The binder covered a largely nonpolar surface on a segment of an Escherichia coli proline dehydrogenase family protein, formed by a helix, the strand beside it and the neighboring loops. All structures and outcomes described here were computed, so they are predictions of binding and not measurements.

Target sequence: PGPRPSISIKLSALHPRYEVAQRERVLSELFANVLELAVRARKLNVGITIDAEEADRLELSLELYEKLMRDPAIAGWGEFGLDIQAYSKRCLPVLVWLTLLGRELGARIPLRLVKG

Starting design, a 94-residue minibinder: MSKNEKIDKVELVKALLELLKSLPKDGEVERELPNGDIVRIRPEDPDDPDSPLISILFLIKEDSDDEDAPSLVVRALKSELEQFFEKIYKELKQ

The predicted pose of the binder on its target:
Amino acid sequence: PGPRPSISIKLSALHPRYEVAQRERVLSELFANVLELAVRARKLNVGITIDAEEADRLELSLELYEKLMRDPAIAGWGEFGLDIQAYSKRCLPVLVWLTLLGRELGARIPLRLVKG
Amino acid sequence: MSKNEKIDKVELVKALLELLKSLPKDGEVERELPNGDIVRIRPEDPDDPDSPLISILFLIKEDSDDEDAPSLVVRALKSELEQFFEKIYKELKQ
């Protein structure tokens, strides 16, 4: 199949304090914002992708992504994805982790490896 | 195979590099990893042979006959990913 349309979201653009030190606040507030957008994107049959290119915030982005993937509104959709930087020191462990997450959830995880 | 089986990183990167180097323009290649998982690589858009984009599909063997159920689908530029995994493979062998 050919390329599928999708929209990429930069988390820092949706939350002014998207930083590791603000974990609790980011997880509660940004989660709600991204979930609302993802539900609307699903209704419109347009894929949506979380842009997690910032290496310093990768772990927070992955935690948020997992939390969203476990939400009933996203479960079973298969078009909620993630962008990570290919030059990241963590790329290989992230690939392994995502493979295991998809296996656990019975889910299709779209991932883009981007230059930056 | 259970979900507790390890994914050997050296074998994974080796398989990915071999598949990337052997990928035809209009077809796909795949390999079974030692843990039983299937890694499959194909052009992202079969209708655009000049596109440098590829898809890498990670499939568990028990579900591998379900063509729409990969656990992870990776989209990337072929040459950049190949260069990156060559670097990683060299580091892992040390």

In the starting model, the binder's fourth strand paired with the target strand through backbone hydrogen bonds from binder residues 71, 73 and 75 to target Ile109, Leu111 and Leu113. Binder Ile7, Lys9, Val13 and Phe58 lay against the target helix, and binder Asp37 formed a salt bridge with target Arg103. Each trial added binder mutations to the working design, meaning the best design found up to that point.

In trial 1, D68N+L72R strongly reduced predicted binding, and no reliable complex was modelled. Binder Asp68 had only grazed target Arg108, whereas binder Leu72 had sat among target Leu95, Leu98, Ile109 and Leu111. Placing a charge in this nonpolar pocket was probably the more costly change.

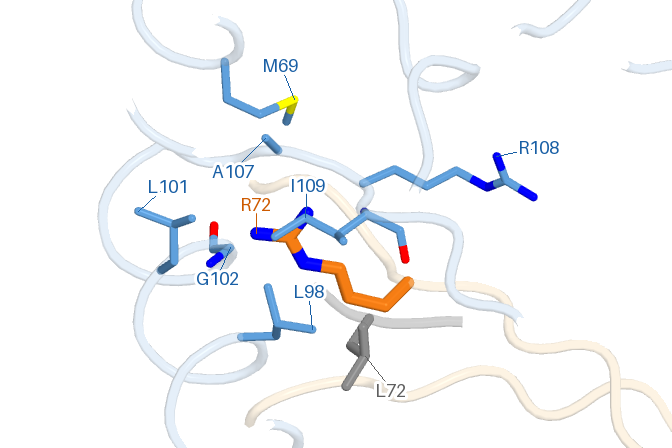
L72R (old side chain gray, new orange) overlaid on the earlier pose, with target Leu98, Leu101 and Ile109 in blue. Throughout, dashed lines are the polar contacts of just the one model drawn; the text follows the consensus of the predictions, so the two can differ.

E5V+I60W+E80V, in trial 2, was expected to enhance affinity and became the working design. Binder position 5 made no stable contact before or after, and Trp60 lay against target Arg103 as the isoleucine had. Binder Val80 gave up the glutamate's salt bridge with target Lys115 but still touched that residue. Both target side chains have aliphatic stems that can suit nonpolar partners, although no single mutation could be credited.

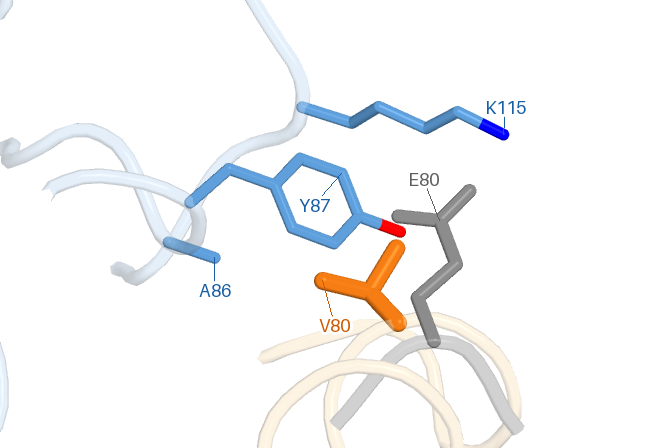
E80V with target Ala86, Tyr87 and Lys115.

Trial 3, E44I+L72F, was predicted to be highly damaging and yielded no dependable pose. Binder Glu44 had been at the margin, near target Pro3. Phenylalanine kept position 72 nonpolar, so the result suggested that the pocket between the target's helix and strand was also selective for shape.

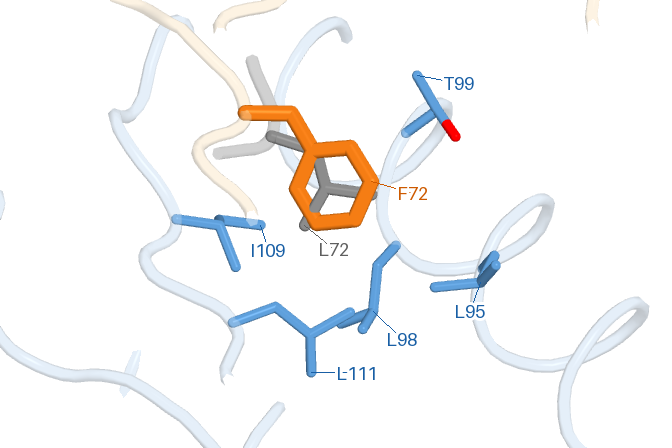
L72F with target Leu95, Leu98, Thr99, Ile109 and Leu111.

In trial 4, K9F+S71F+R75Q was computed to be unfavorable. Binder Phe9 extended the lysine's contact with target Leu92 to Pro93 and Val96. Binder Phe71 lay on target Thr99, Gly102 and Arg103 but lacked the serine's hydrogen bond to the Thr99 backbone. Strand pairing survived at binder positions 71 and 75. However, binder Ile7 left target Val96 and binder Leu72 left target Leu95, so the bulky rings may have displaced existing packing.

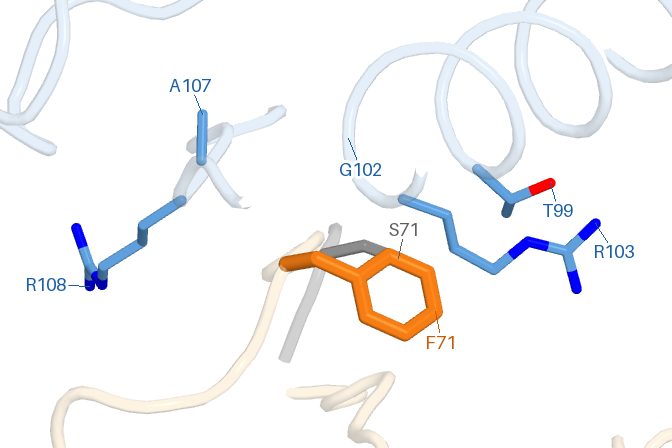
S71F with target Thr99, Gly102 and Arg103.

With I7F+E44K, in trial 5, predicted binding fell sharply and the binder could not be placed with confidence. Binder Ile7 had rested on target Val96, where a ring may have fitted poorly, though a contribution from the charge reversal at peripheral position 44 could not be excluded.

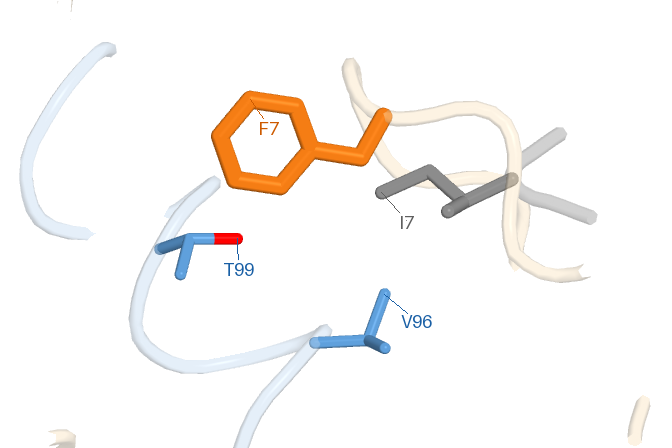
I7F overlaid on the earlier pose, with target Val96 and Thr99.

P70K+F84Q, in trial 6, was expected to reduce affinity greatly, again without a reliable complex. Binder Phe84 had covered target Ala86 and Cys91. Binder Pro70 had hardly reached target Ala107 and Arg108, but its rigid ring may have set up the pairing strand, and a lysine there could have been repelled by Arg108.

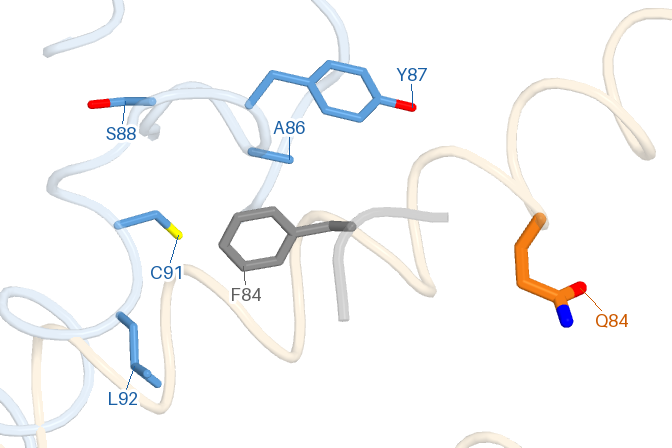
F84Q overlaid on the earlier pose, with target Ala86, Tyr87 and Cys91.

Trial 7 introduced M1I+R75H+V80A, and predicted binding was reduced. Binder Ile1 still touched target Trp97, and Ala80 still touched target Lys115. Binder His75 preserved the backbone hydrogen bonds and added contact with target Arg112. Elsewhere, binder Val74 reached target Leu111 while binder Ala76 lost target Leu113. These small shifts did not clearly explain the decline.

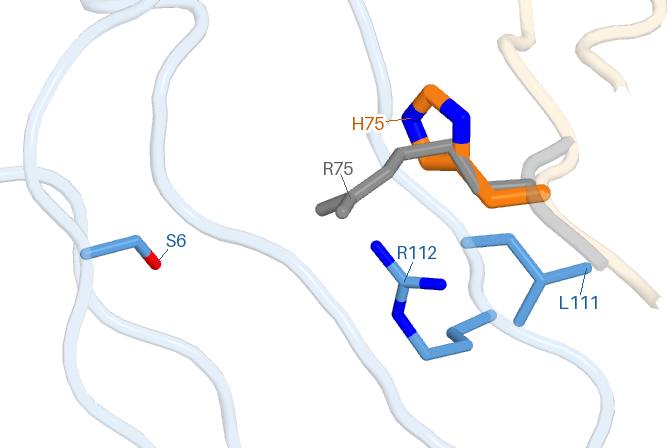
R75H with target Leu111 and Arg112.

F58T+V73Y was computed to be very unfavorable in trial 8. Binder Phe58 had lightly touched target Thr99, and threonine made no lasting contact. Binder Tyr73 kept the strand pairing and added target Pro110 to its contact with Arg108. Meanwhile, binder Ile7 and Val13 lost target Val96 and Leu92, suggesting a looser fit along the target helix.

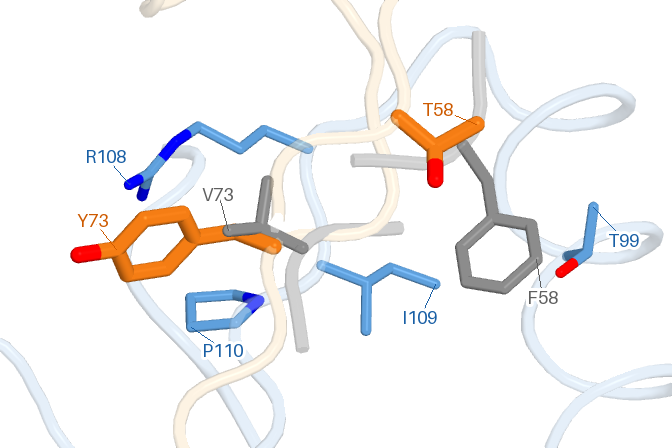
V73Y and F58T with target Thr99, Arg108, Ile109 and Pro110.

In trial 9, E62S+P70K+V74I was predicted to be severely damaging and gave no trustworthy pose. Binder Glu62 had made no stable contact, and the change at Val74, which had touched target Leu113, was conservative. The recurrence of P70K cast suspicion on it, without isolating its effect.

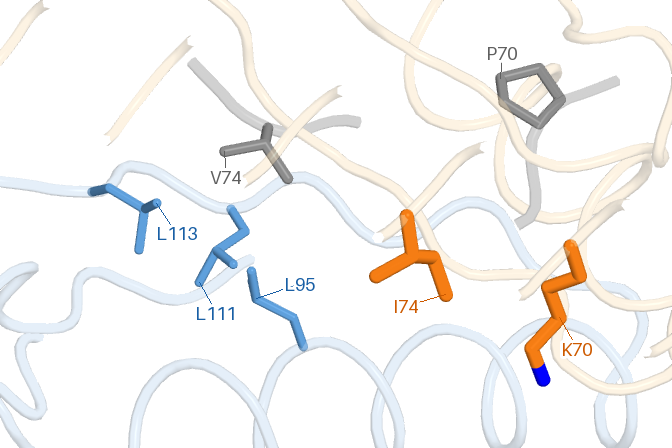
V74I and P70K overlaid on the earlier pose, with target Leu95, Leu111 and Leu113.

Trial 10, I7V+W60Y+A76Q, reduced predicted binding markedly and left the binder's placement uncertain. The original side chains had met target Val96, Arg103 and Leu113, respectively. Shrinking two of them and putting a polar amide beside a leucine may each have weakened the packing.

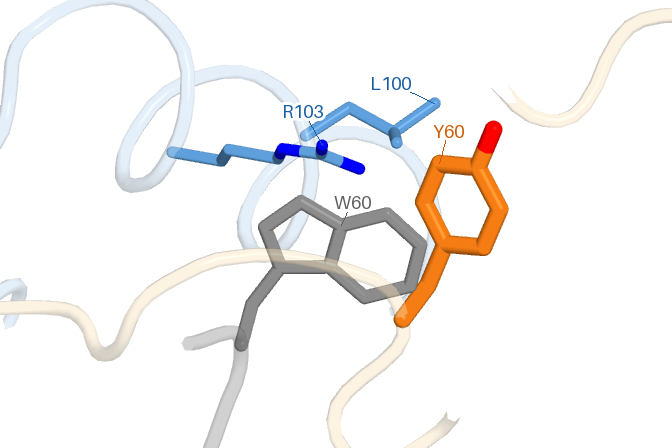
W60Y overlaid on the earlier pose, with target Leu100 and Arg103.

V74I+V80I, in trial 11, was expected to reduce affinity. Binder Ile74 reached target Leu95 as well as Leu113, and binder Ile80 stayed on target Lys115. However, binder Ile7 lost target Val96, and binder Lys9 and Val13 both lost target Leu92. The added bulk may have tilted the binder away from the target helix.

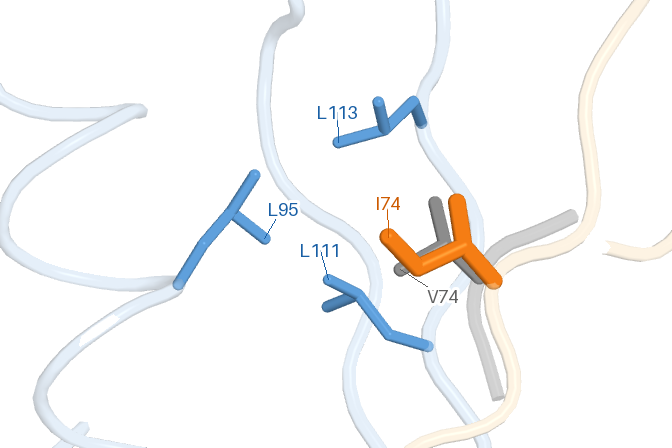
V74I with target Leu95, Leu111 and Leu113.

In trial 12, D45M+A76V left predicted binding essentially unchanged and was not carried forward. Binder Met45 lost the aspartate's contact with target Pro3, while binder Val76 remained on target Leu113, a suitable partner for a small nonpolar side chain. Gains and losses along the target helix appeared to cancel.

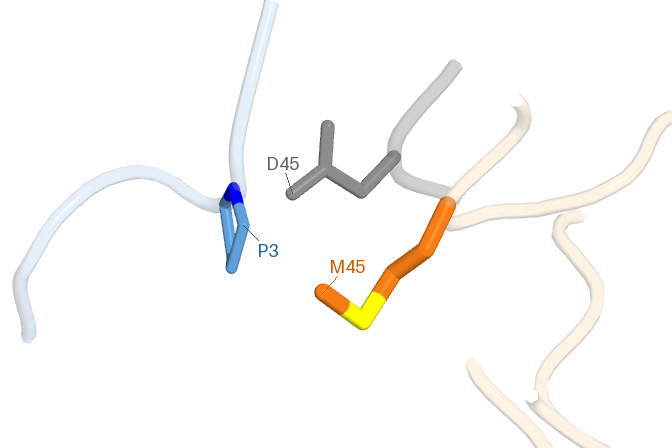
D45M with target Pro3.

V5I+D45E was predicted to be tolerated in trial 13, with no clear gain, so the working design was retained. The longer binder Ile5 reached target Val96, whereas binder Glu45 no longer touched target Pro3. Contact with that proline seemed to matter little.

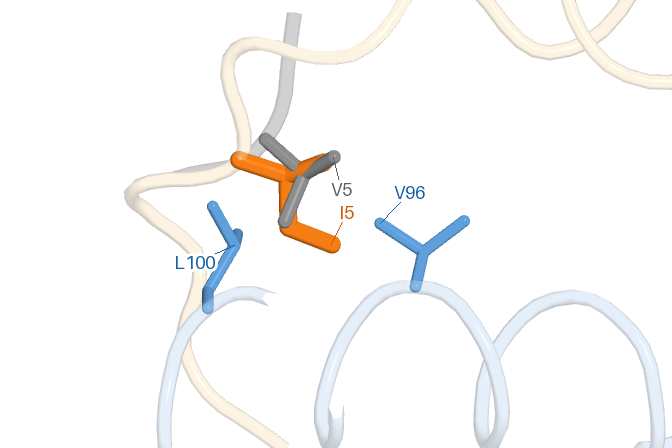
V5I with target Val96 and Leu100.

Trial 14, E62D+L72K+A76E, was computed to be strongly unfavorable, and no reliable pose emerged. Binder position 62 had lain outside the interface. The other mutations put charges where binder Leu72 had filled the nonpolar pocket and binder Ala76 had met target Leu113, probably at a high cost in desolvation.

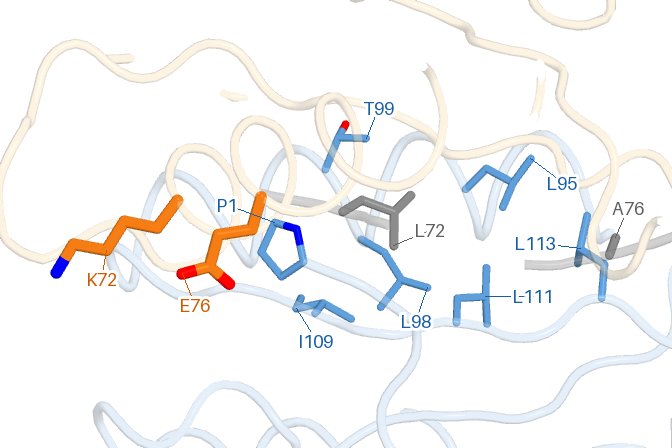
L72K and A76E overlaid on the earlier pose, with target Leu95, Leu98, Ile109, Leu111 and Leu113.

F58E+L72V, in trial 15, was expected to reduce affinity substantially. Binder Glu58 exchanged a glancing contact with target Thr99 for a salt bridge with Arg103. The shorter binder Val72 touched target Leu98 and Thr99 but no longer reached Leu95, Ile109 or Leu111. The new ion pair apparently could not compensate for an underfilled pocket.

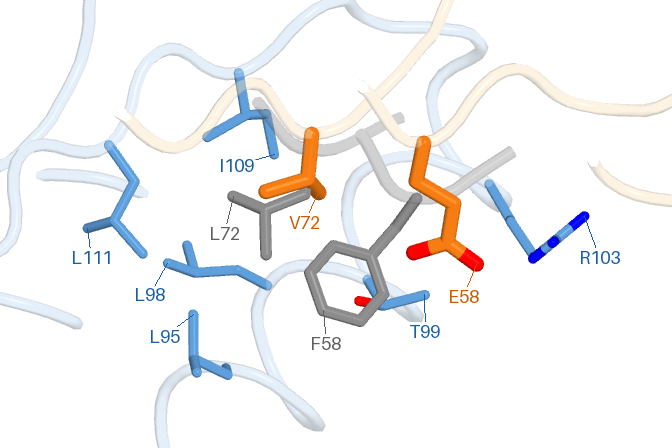
L72V and F58E with target Leu95, Leu98, Arg103, Ile109 and Leu111.

With S71V+F84R, in trial 16, predicted binding was improved, and this variant became the working design. Binder Val71 gave up the hydrogen bond to target Thr99 but kept the strand pairing and the contact with target Gly102; valine generally favors strands. Binder Arg84 left target Cys91, lay against Ala86 and Tyr87, and hydrogen-bonded to the backbone of Ala86 and Ser88, whose carbonyls probably suited its long, donor-rich side chain. Binder Ile7, Phe58 and Trp60 also gained contacts with the target helix. The two mutations' contributions were not separated.

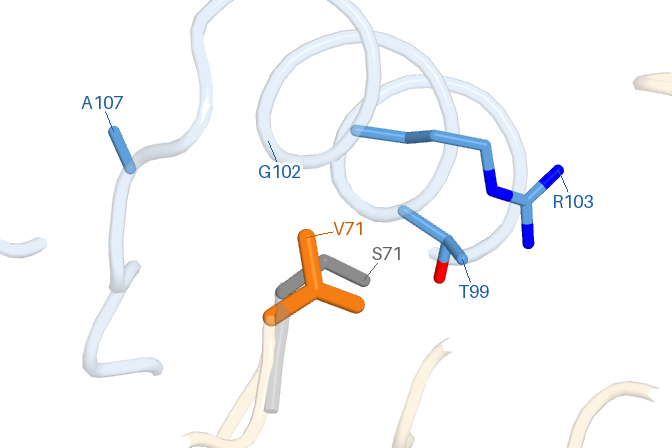
S71V with target Thr99, Gly102 and Arg103.

Trial 17, F58L+V74E+A76T, was predicted to be very damaging and produced no credible complex. Binder Phe58 had covered target Leu95 and Thr99, Val74 had met target Leu111 and Leu113, and Ala76 had also touched Leu113. A carboxylate among these leucines was the likeliest liability.

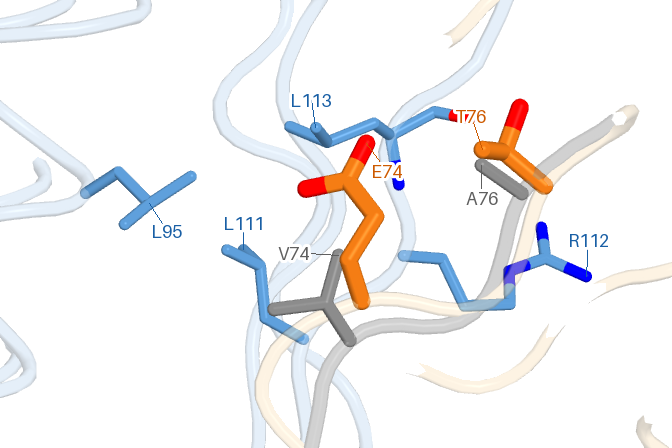
V74E and A76T overlaid on the earlier pose, with target Leu95, Leu111 and Leu113.

In trial 18, N4S+L12N+Q83E was computed to be unfavorable. Binder Ser4 gained contact with target Leu100, and binder Glu83 kept the glutamine's packing and hydrogen bond with target Tyr87. Binder Asn12 lost the leucine's light contacts with target Leu92, Leu95 and Val96, and binder Lys9 also left Leu92 and Val96. A polar residue at position 12 may have unsettled this nonpolar junction.

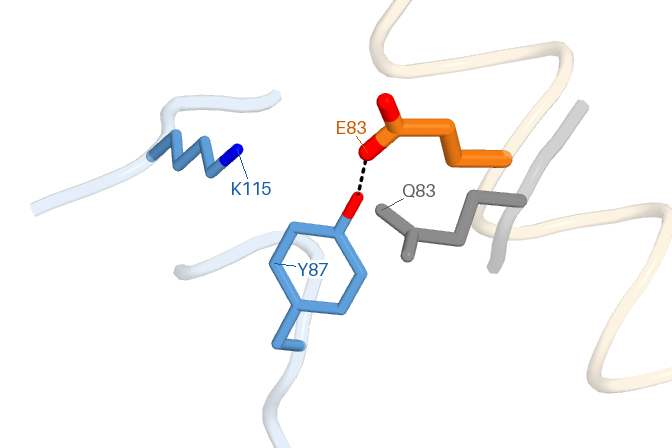
Q83E with target Tyr87 and Lys115.

The best design overall was that of trial 16, which carried E5V+I60W+S71V+E80V+F84R relative to the start. Its interface was modelled with confidence, and its predicted binding was improved over that of the starting design.

Final design: MSKNVKIDKVELVKALLELLKSLPKDGEVERELPNGDIVRIRPEDPDDPDSPLISILFLWKEDSDDEDAPVLVVRALKSVLEQRFEKIYKELKQ

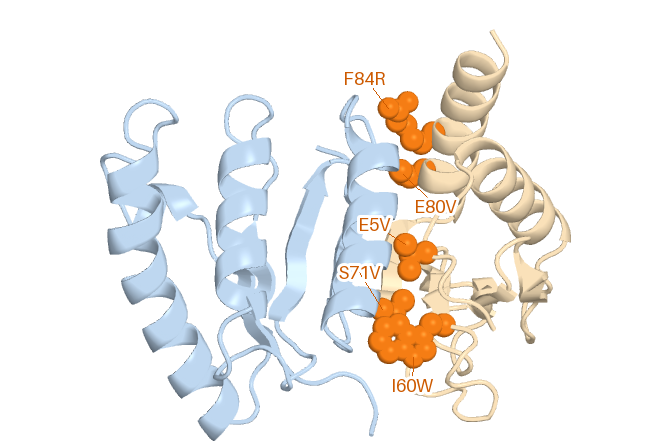
The final complex, with the target in pale blue, the binder in pale orange and side chains differing from the start as orange spheres.

Taken together, the predictions favored a binder strand paired with target Ile109, Leu111 and Leu113 through the backbone of positions 71, 73 and 75. Leucine was preferred at binder position 72, in the pocket formed by target Leu95, Leu98, Ile109 and Leu111; every variant with a charged, aromatic or shorter residue there fared far worse. Small nonpolar side chains suited the rest of that face, with valine at 74 and alanine or valine at 76. Along the target helix, the predictions favored binder Ile7, Val13 and Phe58 against the stretch from Leu92 to Leu100, with Val71 and Trp60 near target Gly102 and Arg103. At the target loops, they favored binder Val80 against Lys115 and Arg84 donating hydrogen bonds to the backbone around Tyr87.

The changes to avoid were charges facing the target's leucines, lysine in place of binder Pro70, and extra bulk that gained local contacts at the expense of those along the helix. Because every trial combined mutations, these preferences for individual positions remained inferences.